Our target is a bacterial acyl carrier protein, one of the small helical proteins that ferry growing acyl chains between enzymes. The site we are looking at is mostly helical, with oily side chains set among polar and charged ones, and some loop alongside.

Here is the target's sequence: MTELRETVRQFILANFLQGEDPSNLTDDTELKESGILDSLSTLKLVSFLEETFKVEFEANDLDAGNLASLASIEKLVRSKQK

And here is the starting binder, an antibody Fv: VH: QVQLVQSGAEVKKPGASVKVSCKASGYTSSIDLISWVRQAPGQGLEWMGVITYSGPTLYAQKLQGRVTMTTDTSTSTAYMELRSLRSDDTAVYYCARIINKSGIVWGQGTTVTVSS VL: DIQMTQSPSSLSASVGDRVTITCRASEDVGKSLSWYQQKPGKAPKLLIYAASNLHTGVPSRFSGSGSGTDFTLTISSLQPEDFATYYCQQHYSGLTFGQGTKLEIK

Folding the sequences together gives this model.
């Protein structure tokens, strides 16, 4: 697991999955279908990504497919880092 | 303890704009959310929108185009501006800081009266 | 947009009664639902988060249950300070409130 992806994983565990088994969040976990991402957690996640990785997202970047998993989020962030 | 202090009461005419402020007096995290909620006299709570400290905003559909929410990080202050005011915009306007799933702090409320 | 419908709109009850208030979402919201208490002239107070979790400092006579579209707030033995208006709020898509349930003394 890359440092970027692990950073995102730890954020999700600490802020959205308190008290849950950390192994329940894998690279393939469907974040929206599982209920981990809702309106509140999605906005917090986007704010975290922009601040932490010094990137700016546009509306099209935040489509459900781009936030579907840890792997998708990493690919999105790296696409904005050049 | 974190406290939210809102700006004072406003009296406006129809067609004007109002900008309500909401200042946090303690430590704030950049990922905290500020939600705005209003309540007309004798009526229920109506969600207006939510803004992140540094990121995207989500507005209630019926207020799209009339409301703008912003933040000023240097003063830990959130703002809600409602334009093209109508008499049915008369309400108490609350800000609320959403810290996590179980943590929420409310401002004291700001009365806005829109009268002709 | 997700619409939240509370039942009943108002309710009269006596101290000591068991009170049940329901909230129905127009779409599946999972457990992304909170319950609030509001007294006149005051900001709302969080009671229940994530459908069933009691907020810190809230008396244990309050409880919440449900998931998906149907949710219930229960007060097991009504106290004088519980006369207020109660709101559900979903936060799965937007942050919409129910219309409220006013609980009055009989």
């Amino acid at each position: 697991m890359t440092e970027l992806r692990e950073t995102v994983r730890q954020f999700i565990l600490a802020n959205f999955l308190q008290g849950e088994d950390p192994s329940n969040l894998t690279d393939d976990t469907e974040l929206k279908e599982s209920g981990i991402l809702d309106s509140l957690s999605t906005l917090k996640l986007v704010s975290f990504l922009e601040e932490t990785f010094k990137v700016e997202f546009e509306a099209n970047d935040l489509d459900a497919g781009n936030l579907a998993s840890l792997a998708s989020i990493e690919k999105l962030v790296r696409s904005k880092q050049k | 303890q974190v406290q939210l202090v809102q700006s004072g009461a406003e009296v406006k005419k129809p067609g004007a704009s109002v900008k309500v402020s909401c200042k946090a007096s303690g430590y704030t995290s950049s990922i905290d959310l500020i939600s705005w909620v209003r309540q007309a006299p004798g009526q229920g709570l109506e969600w207006m929108g939510v803004i992140t400290y540094s990121g995207p905003t989500l507005y209630a559909q019926k207020l799209q185009g009339r409301v703008t929410m912003t933040t000023d990080t240097s003063t830990s202050t959130a703002y809600m501006e409602l334009r093209s005011l109508r008499s049915d915009d008369t309400a108490v306007y609350y800000c609320a800081r959403i810290i996590n799933k179980s943590g929420i702090v409310w401002g004291q409320g700001t009365t806005v009266t829109v009268s002709s | 947009d997700i619409q939240m419908t509370q039942s009943p709109s108002s309710l009269s009850a006596s101290v000591g009664d068991r009170v049940t208030i329901t909230c129905r979402a127009s779409e599946d919201v999972g457990k992304s639902l909170s319950w609030y208490q509001q007294k006149p002239g005051k900001a709302p107070k969080l009671l229940i988060y994530a459908a069933s979790n009691l907020h810190t400092g809230v008396p244990s006579r309050f409880s919440g249950s449900g998931s998906g579209t149907d949710f219930t707030l229960t007060i097991s033995s009504l106290q004088p300070e519980d006369f207020a208006t109660y709101y559900c709020q979903q936060h799965y898509s937007g942050l919409t409130f129910g219309q409220g349930t006013k609980l009055e003394i009989k």

Every structure you will hear about is a model, and every verdict on binding is a prediction drawn from that model, with nothing measured. H: marks the antibody's heavy chain and L: its light chain, while residues without a prefix belong to the target. Numbering simply runs along each chain.

At the outset, H:Leu33, H:Ile98 and L:Leu95 gather around Leu40, and heavy-chain CDR2 lies over Leu43. Light-chain CDR3 hydrogen-bonds to Asp38 and Ser39, and heavy-chain backbone atoms bond to Lys44. We compare each variant with the running best, which begins as this design.

We start in light-chain CDR3, where L:p.Leu95Arg is predicted to be highly detrimental to binding. The leucine rests against Leu40, one hydrocarbon against another. With arginine there, the model finds no reliable way to seat the antibody. A long, charged side chain is probably hard to accommodate in that oily spot.

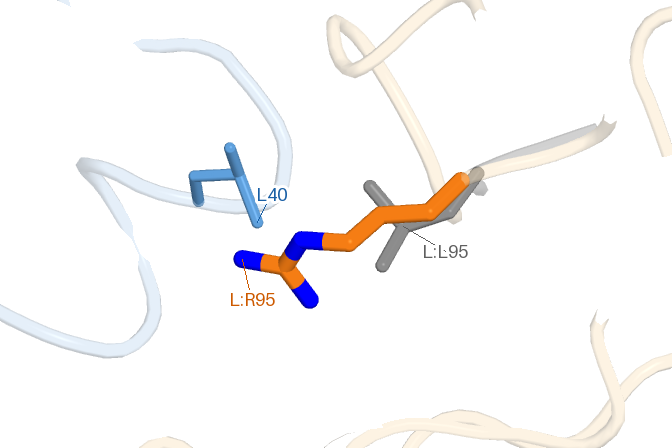
L:p.Leu95Arg is overlaid on the earlier pose near Leu40, with the old side chain gray, the new one orange and the target's residues blue. Each close-up shows one of several predicted models, with close polar atoms joined by dashes; the text follows the consensus of the predictions, so the two can differ.

With H:p.Pro56Phe, the binder is predicted to hold the target much more firmly. Proline, in heavy-chain CDR2, reaches Leu43 and Val46. Phenylalanine keeps those and extends to Phe57, Glu58, Ala59 and Leu62, so the likely gain is a largely hydrophobic patch that proline leaves uncovered. Nearby, H:Ser54 trades a hydrogen bond with Ser47 for one with Glu50. This becomes the running best.

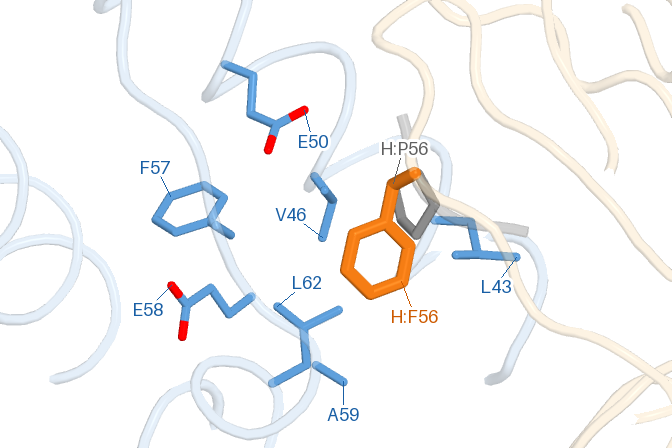
H:p.Pro56Phe is shown with Leu43, Val46, Glu50, Phe57, Glu58, Ala59 and Leu62.

If H:p.Leu33Phe is introduced, we expect binding to weaken sharply. This leucine in heavy-chain CDR1 nestles against Leu40, Leu43 and Lys44. The ring keeps the target's leucines but loses Lys44, and the backbone bonds from H:Ile31 and H:Ile98 to that lysine disappear too. I read this as a snug space where extra bulk displaces the neighbors. We keep leucine.

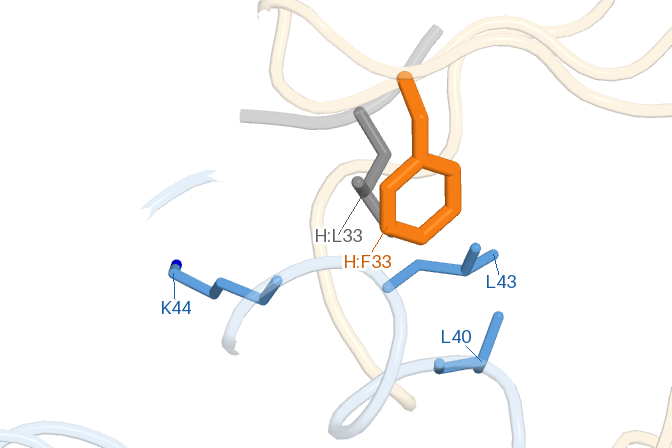
H:p.Leu33Phe is shown beside Leu40, Leu43 and Lys44.

The H:p.Ile98Gly/L:p.His91Arg variant, which changes both CDR3 loops, is thought to leave the binder far less able to bind. Glycine gives up the isoleucine's backbone bond to Lys44 and only grazes Leu40. Arginine turns the histidine's hydrogen bond with Asp38 into a salt bridge and keeps contact with Ser39 and Leu40. That sounds attractive, but the whole pose shifts, and H:Ile31 also lets go of Lys44. We cannot divide the blame between the mutations, and neither is kept.

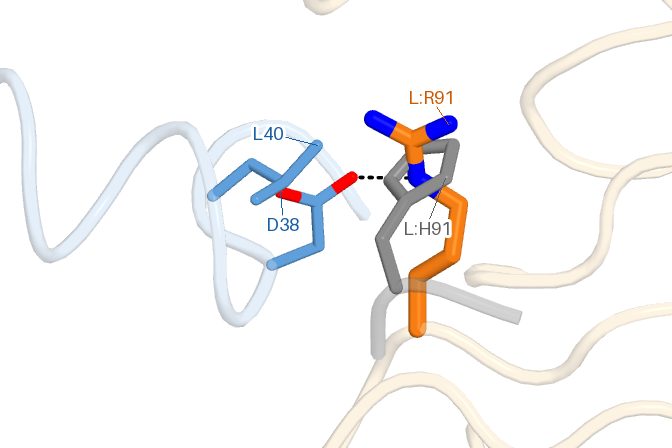
The L:p.His91Arg half of the pair is shown with Asp38 and Leu40.

Predicted binding with H:p.Ile31Leu improves. In heavy-chain CDR1, both side chains lie against Phe11, and both residues bond to Lys44 through the backbone. Leucine actually loses the contact with Phe48, and some hydrogen bonds elsewhere go as well, so the contacts do not explain the gain. We carry this mutation forward alongside H:Phe56.

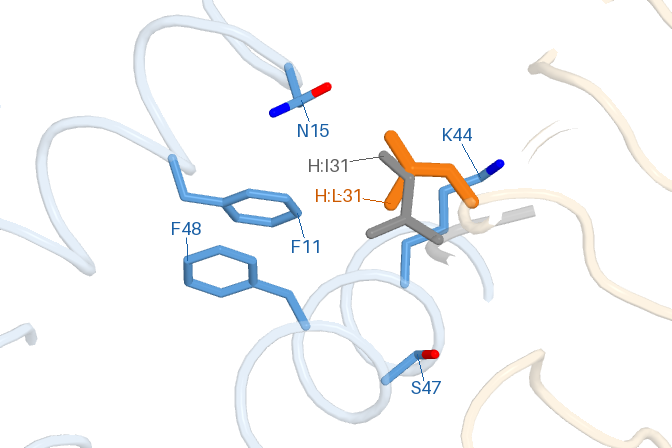
H:p.Ile31Leu is shown among Phe11, Asn15, Lys44, Ser47 and Phe48.

At the same position, H:p.Leu31Pro is predicted to be detrimental. The packing on Phe11 and the backbone bond to Lys44 both vanish, leaving proline with no lasting contact. Its short ring constrains the backbone, and plausibly keeps the loop from presenting itself as it does with leucine or isoleucine. Leucine stays.

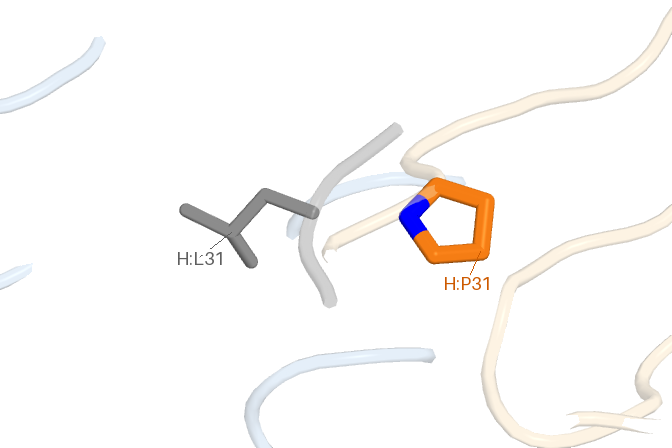
For H:p.Leu31Pro, the old binder is overlaid on the new pose, with no target residue near enough to draw.

With H:p.Val50Met, the modelled binder holds the target less firmly. Valine, in heavy-chain CDR2, touches Leu43, and the longer methionine adds Ser39 and Leu40. Further along the loop, however, H:Tyr53 comes off Glu51 and H:Ser54 comes off Ser47. Extra reach at one position may be lifting the rest of the loop away, and we keep valine.

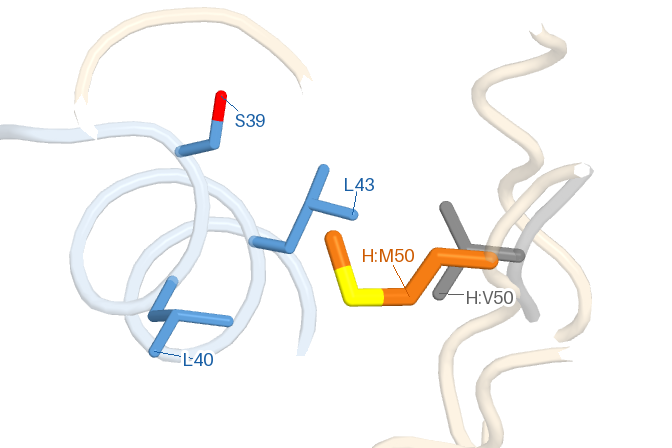
H:p.Val50Met is shown with Ser39, Leu40 and Leu43.

If we introduce H:p.Ile98Arg, binding is expected to weaken greatly. Like isoleucine, arginine packs against Leu40 from heavy-chain CDR3, but it finds no salt bridge, and H:Ser54 loses its contacts with Ser47 and Glu51. The likely problem is an unpaired charge beside an oily surface, with the positive Lys44 close by. The running best is unchanged.

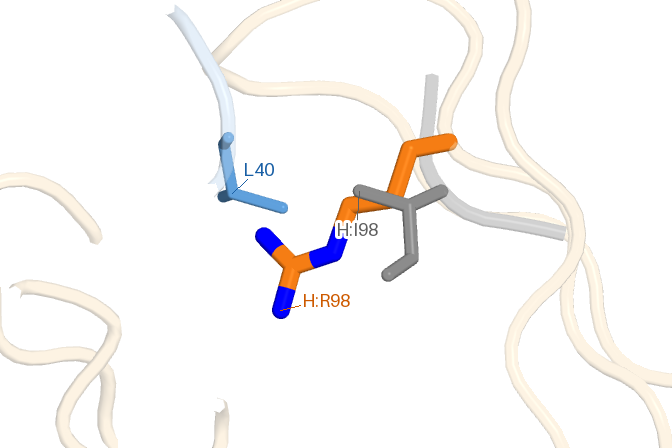
H:p.Ile98Arg is shown next to Leu40.

The H:p.Ser54Glu/L:p.Tyr92Ser variant is predicted to be less able to bind. In heavy-chain CDR2, the serine hydrogen-bonds to Ser47 and Glu50. Glutamate loses those bonds and puts a negative charge near Glu50 and Glu51. In light-chain CDR3, removing the tyrosine ring costs the packing on Asp38, though backbone bonding to Ser39 survives. Charge repulsion is a reasonable suspect, but either mutation could contribute, and we drop both.

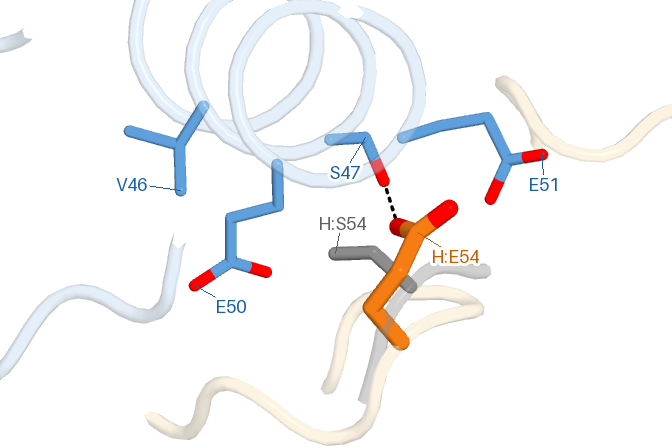
The H:p.Ser54Glu half of the pair is shown with Val46, Ser47, Glu50 and Glu51.

Predicted binding with L:p.Ser93Thr holds about steady. This serine in light-chain CDR3 only brushes Ser39, and threonine brushes both Ser39 and Lys32. Its neighbor L:Tyr92 picks up hydrogen bonding to Lys32, with no evident benefit. The side chain at 93 seems too peripheral to matter much, and serine remains.

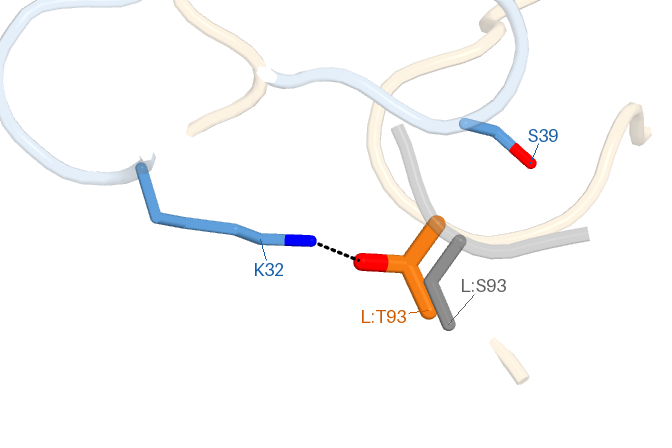
L:p.Ser93Thr is shown near Lys32 and Ser39.

Applied to the running best, L:p.Leu95Ile is predicted to be roughly neutral. Isoleucine meets Leu40 more lightly than leucine does, and the surrounding hydrogen bonds reshuffle, with L:His91 losing Asp38 and H:Ile98 regaining Lys44. Set beside the arginine result, this suggests that oily character matters more here than exact shape. We stay with leucine.

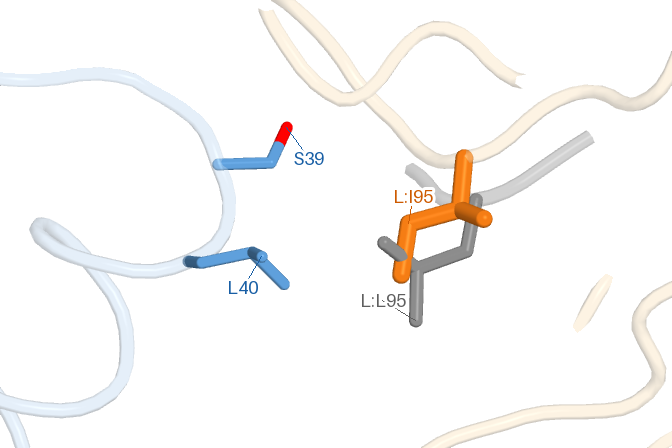
L:p.Leu95Ile is shown with Ser39 and Leu40.

With H:p.Phe56Ser, the binder is predicted to hold the target far less firmly. Phenylalanine spans the surface from Leu43 and Val46 across to Phe57 and Leu62, whereas serine just skims Val46 and Glu50. H:Ser54 also loses its hold on Ser47. This fits our earlier inference that the patch rewards hydrophobic cover, which a small polar residue cannot give. Phenylalanine is retained.

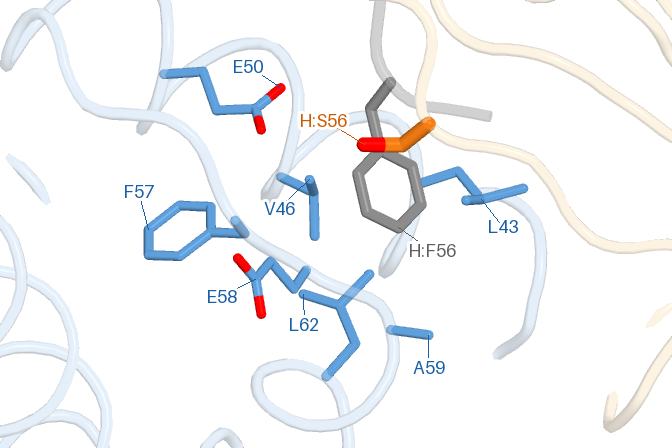
H:p.Phe56Ser is shown with Leu43, Val46, Glu50, Phe57, Glu58, Ala59 and Leu62.

If L:p.Ser93Asp is introduced, we expect binding to stay about the same. Aspartate, like serine, makes only glancing contact with Ser39, and the other contacts are undisturbed. The new charge presumably stays out in water, where it costs little and earns little. We do not adopt it.

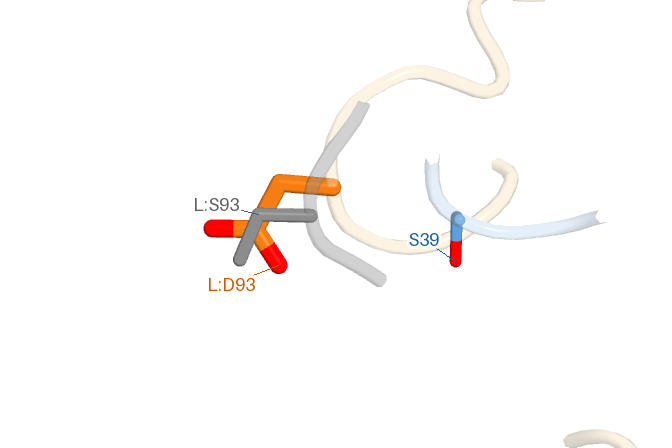
L:p.Ser93Asp is shown beside Ser39.

The H:p.Tyr53Trp variant is thought to leave the binder less able to bind. Tyrosine, in heavy-chain CDR2, leans on Glu51, while tryptophan makes no persistent contact. Next door, H:Ser54 loses its backbone bond to Ser47 and its packing on Ser47 and Glu50. H:Leu31 gains some packing, but apparently not enough to offset a larger ring unsettling this loop. Tyrosine stays.

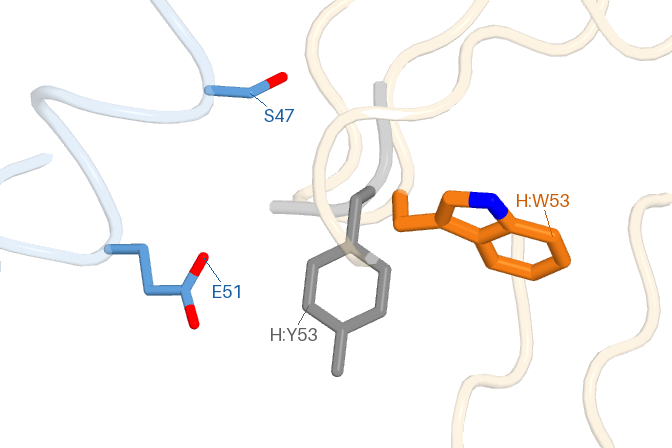
H:p.Tyr53Trp is shown near Ser47 and Glu51.

Predicted binding with H:p.Phe56Ile/L:p.Gly30Tyr improves. Isoleucine covers less than phenylalanine, but it keeps hydrophobic contact with Phe57 and Leu62. In light-chain CDR1, glycine has no regular contact, whereas tyrosine lies along Glu33, Ser34 and Gly35 and hydrogen-bonds to the backbone of Glu33. Elsewhere, H:Leu31 gains Ser47 and Phe48, and H:Tyr53 leaves Glu51. The tyrosine's new foothold is an appealing explanation, but neither mutation is tested alone, so the credit goes to the pair. Both enter the running best.

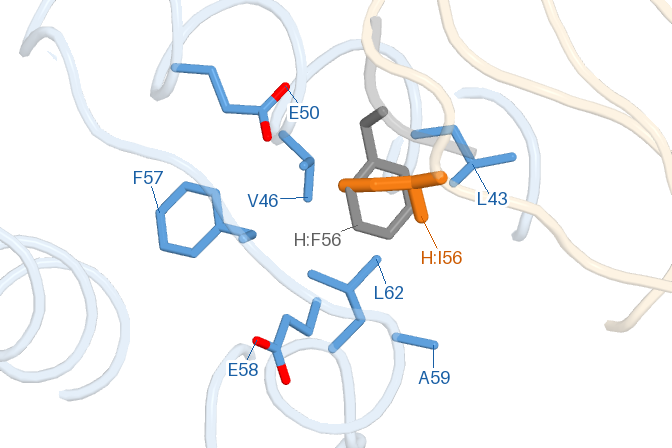
The H:p.Phe56Ile half of the pair is shown with Leu43, Val46, Glu50, Phe57, Glu58, Ala59 and Leu62.

Applied to this new background, L:p.Ser93Asp is predicted to be essentially neutral. Serine and aspartate again do no more than graze Ser39. The position still looks like a bystander, and we leave it as serine.

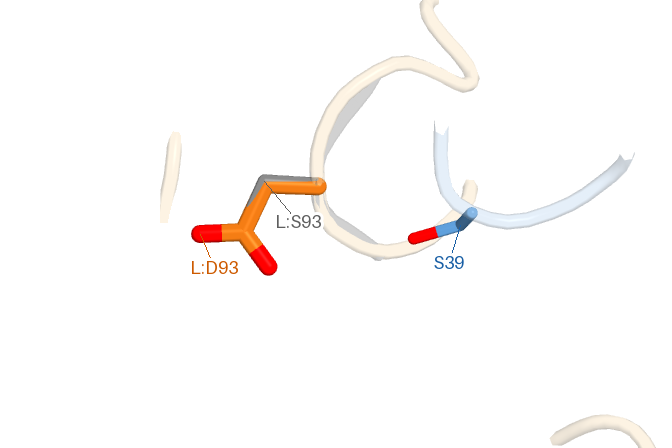
L:p.Ser93Asp is shown beside Ser39 in the updated design.

With H:p.Asp32Tyr, the modelled binder holds the target much less firmly. The aspartate in heavy-chain CDR1 has only a faint contact with Lys44. Tyrosine has no stable contact, and H:Ile98 loses its backbone bond to that lysine. These small changes hardly account for so large a drop. Perhaps the aspartate supports the loop's shape or offers a favorable charge near Lys44. We keep it.

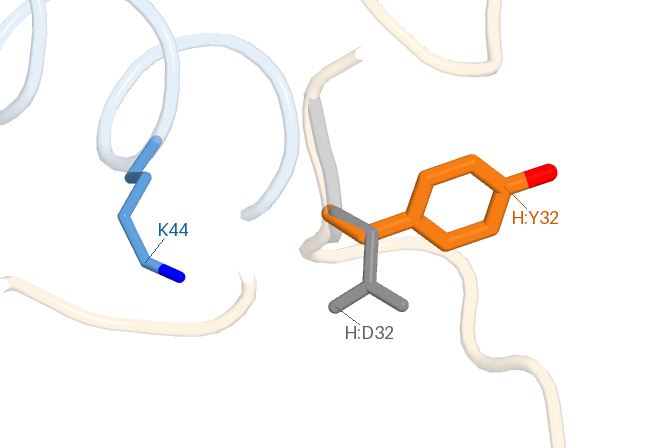
H:p.Asp32Tyr is shown near Lys44.

So the overall best is H:p.Ile31Leu/H:p.Pro56Ile/L:p.Gly30Tyr, counted from the starting design. It is predicted to bind far better than the start, and its interface is modelled with confidence.

Here is its sequence: VH: QVQLVQSGAEVKKPGASVKVSCKASGYTSSLDLISWVRQAPGQGLEWMGVITYSGITLYAQKLQGRVTMTTDTSTSTAYMELRSLRSDDTAVYYCARIINKSGIVWGQGTTVTVSS VL: DIQMTQSPSSLSASVGDRVTITCRASEDVYKSLSWYQQKPGKAPKLLIYAASNLHTGVPSRFSGSGSGTDFTLTISSLQPEDFATYYCQQHYSGLTFGQGTKLEIK

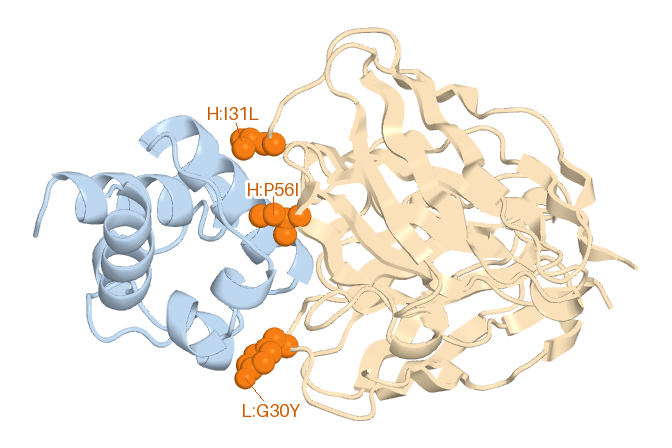
The whole final complex is shown with the target pale blue, the binder pale orange and the side chains that differ from the start as orange spheres.

What, then, does this target want? At the center, the predictions favor aliphatic side chains of moderate size around Leu40 and Leu43: leucine at H:33, valine at H:50, isoleucine at H:98, and leucine or isoleucine at L:95. At H:56, they favor a hydrophobic residue that reaches Phe57 and Leu62, either phenylalanine or, in company with L:Tyr30 lying along Glu33 to Gly35, isoleucine. At H:31 they prefer leucine, near Phe11 and Phe48.

Around that core, the favored design keeps its polar anchors. Heavy-chain backbone atoms bond to Lys44, L:Ser32 and L:His91 bond to Asp38, and the backbone of light-chain CDR3 bonds to Ser39. Small, neutral serines at H:30 and H:54 meet Glu51 and Glu50. H:Asp32 is worth preserving despite its faint contact, while L:93 tolerates serine, threonine or aspartate.

The predictions argue against arginine beside Leu40 at H:98 or L:95, extra bulk at H:32, H:33, H:50 or H:53, proline at H:31, a small polar residue at H:56 and, more tentatively, a negative charge facing Glu50 and Glu51. They favor covering the target's open hydrophobic surface while leaving the snug center undisturbed.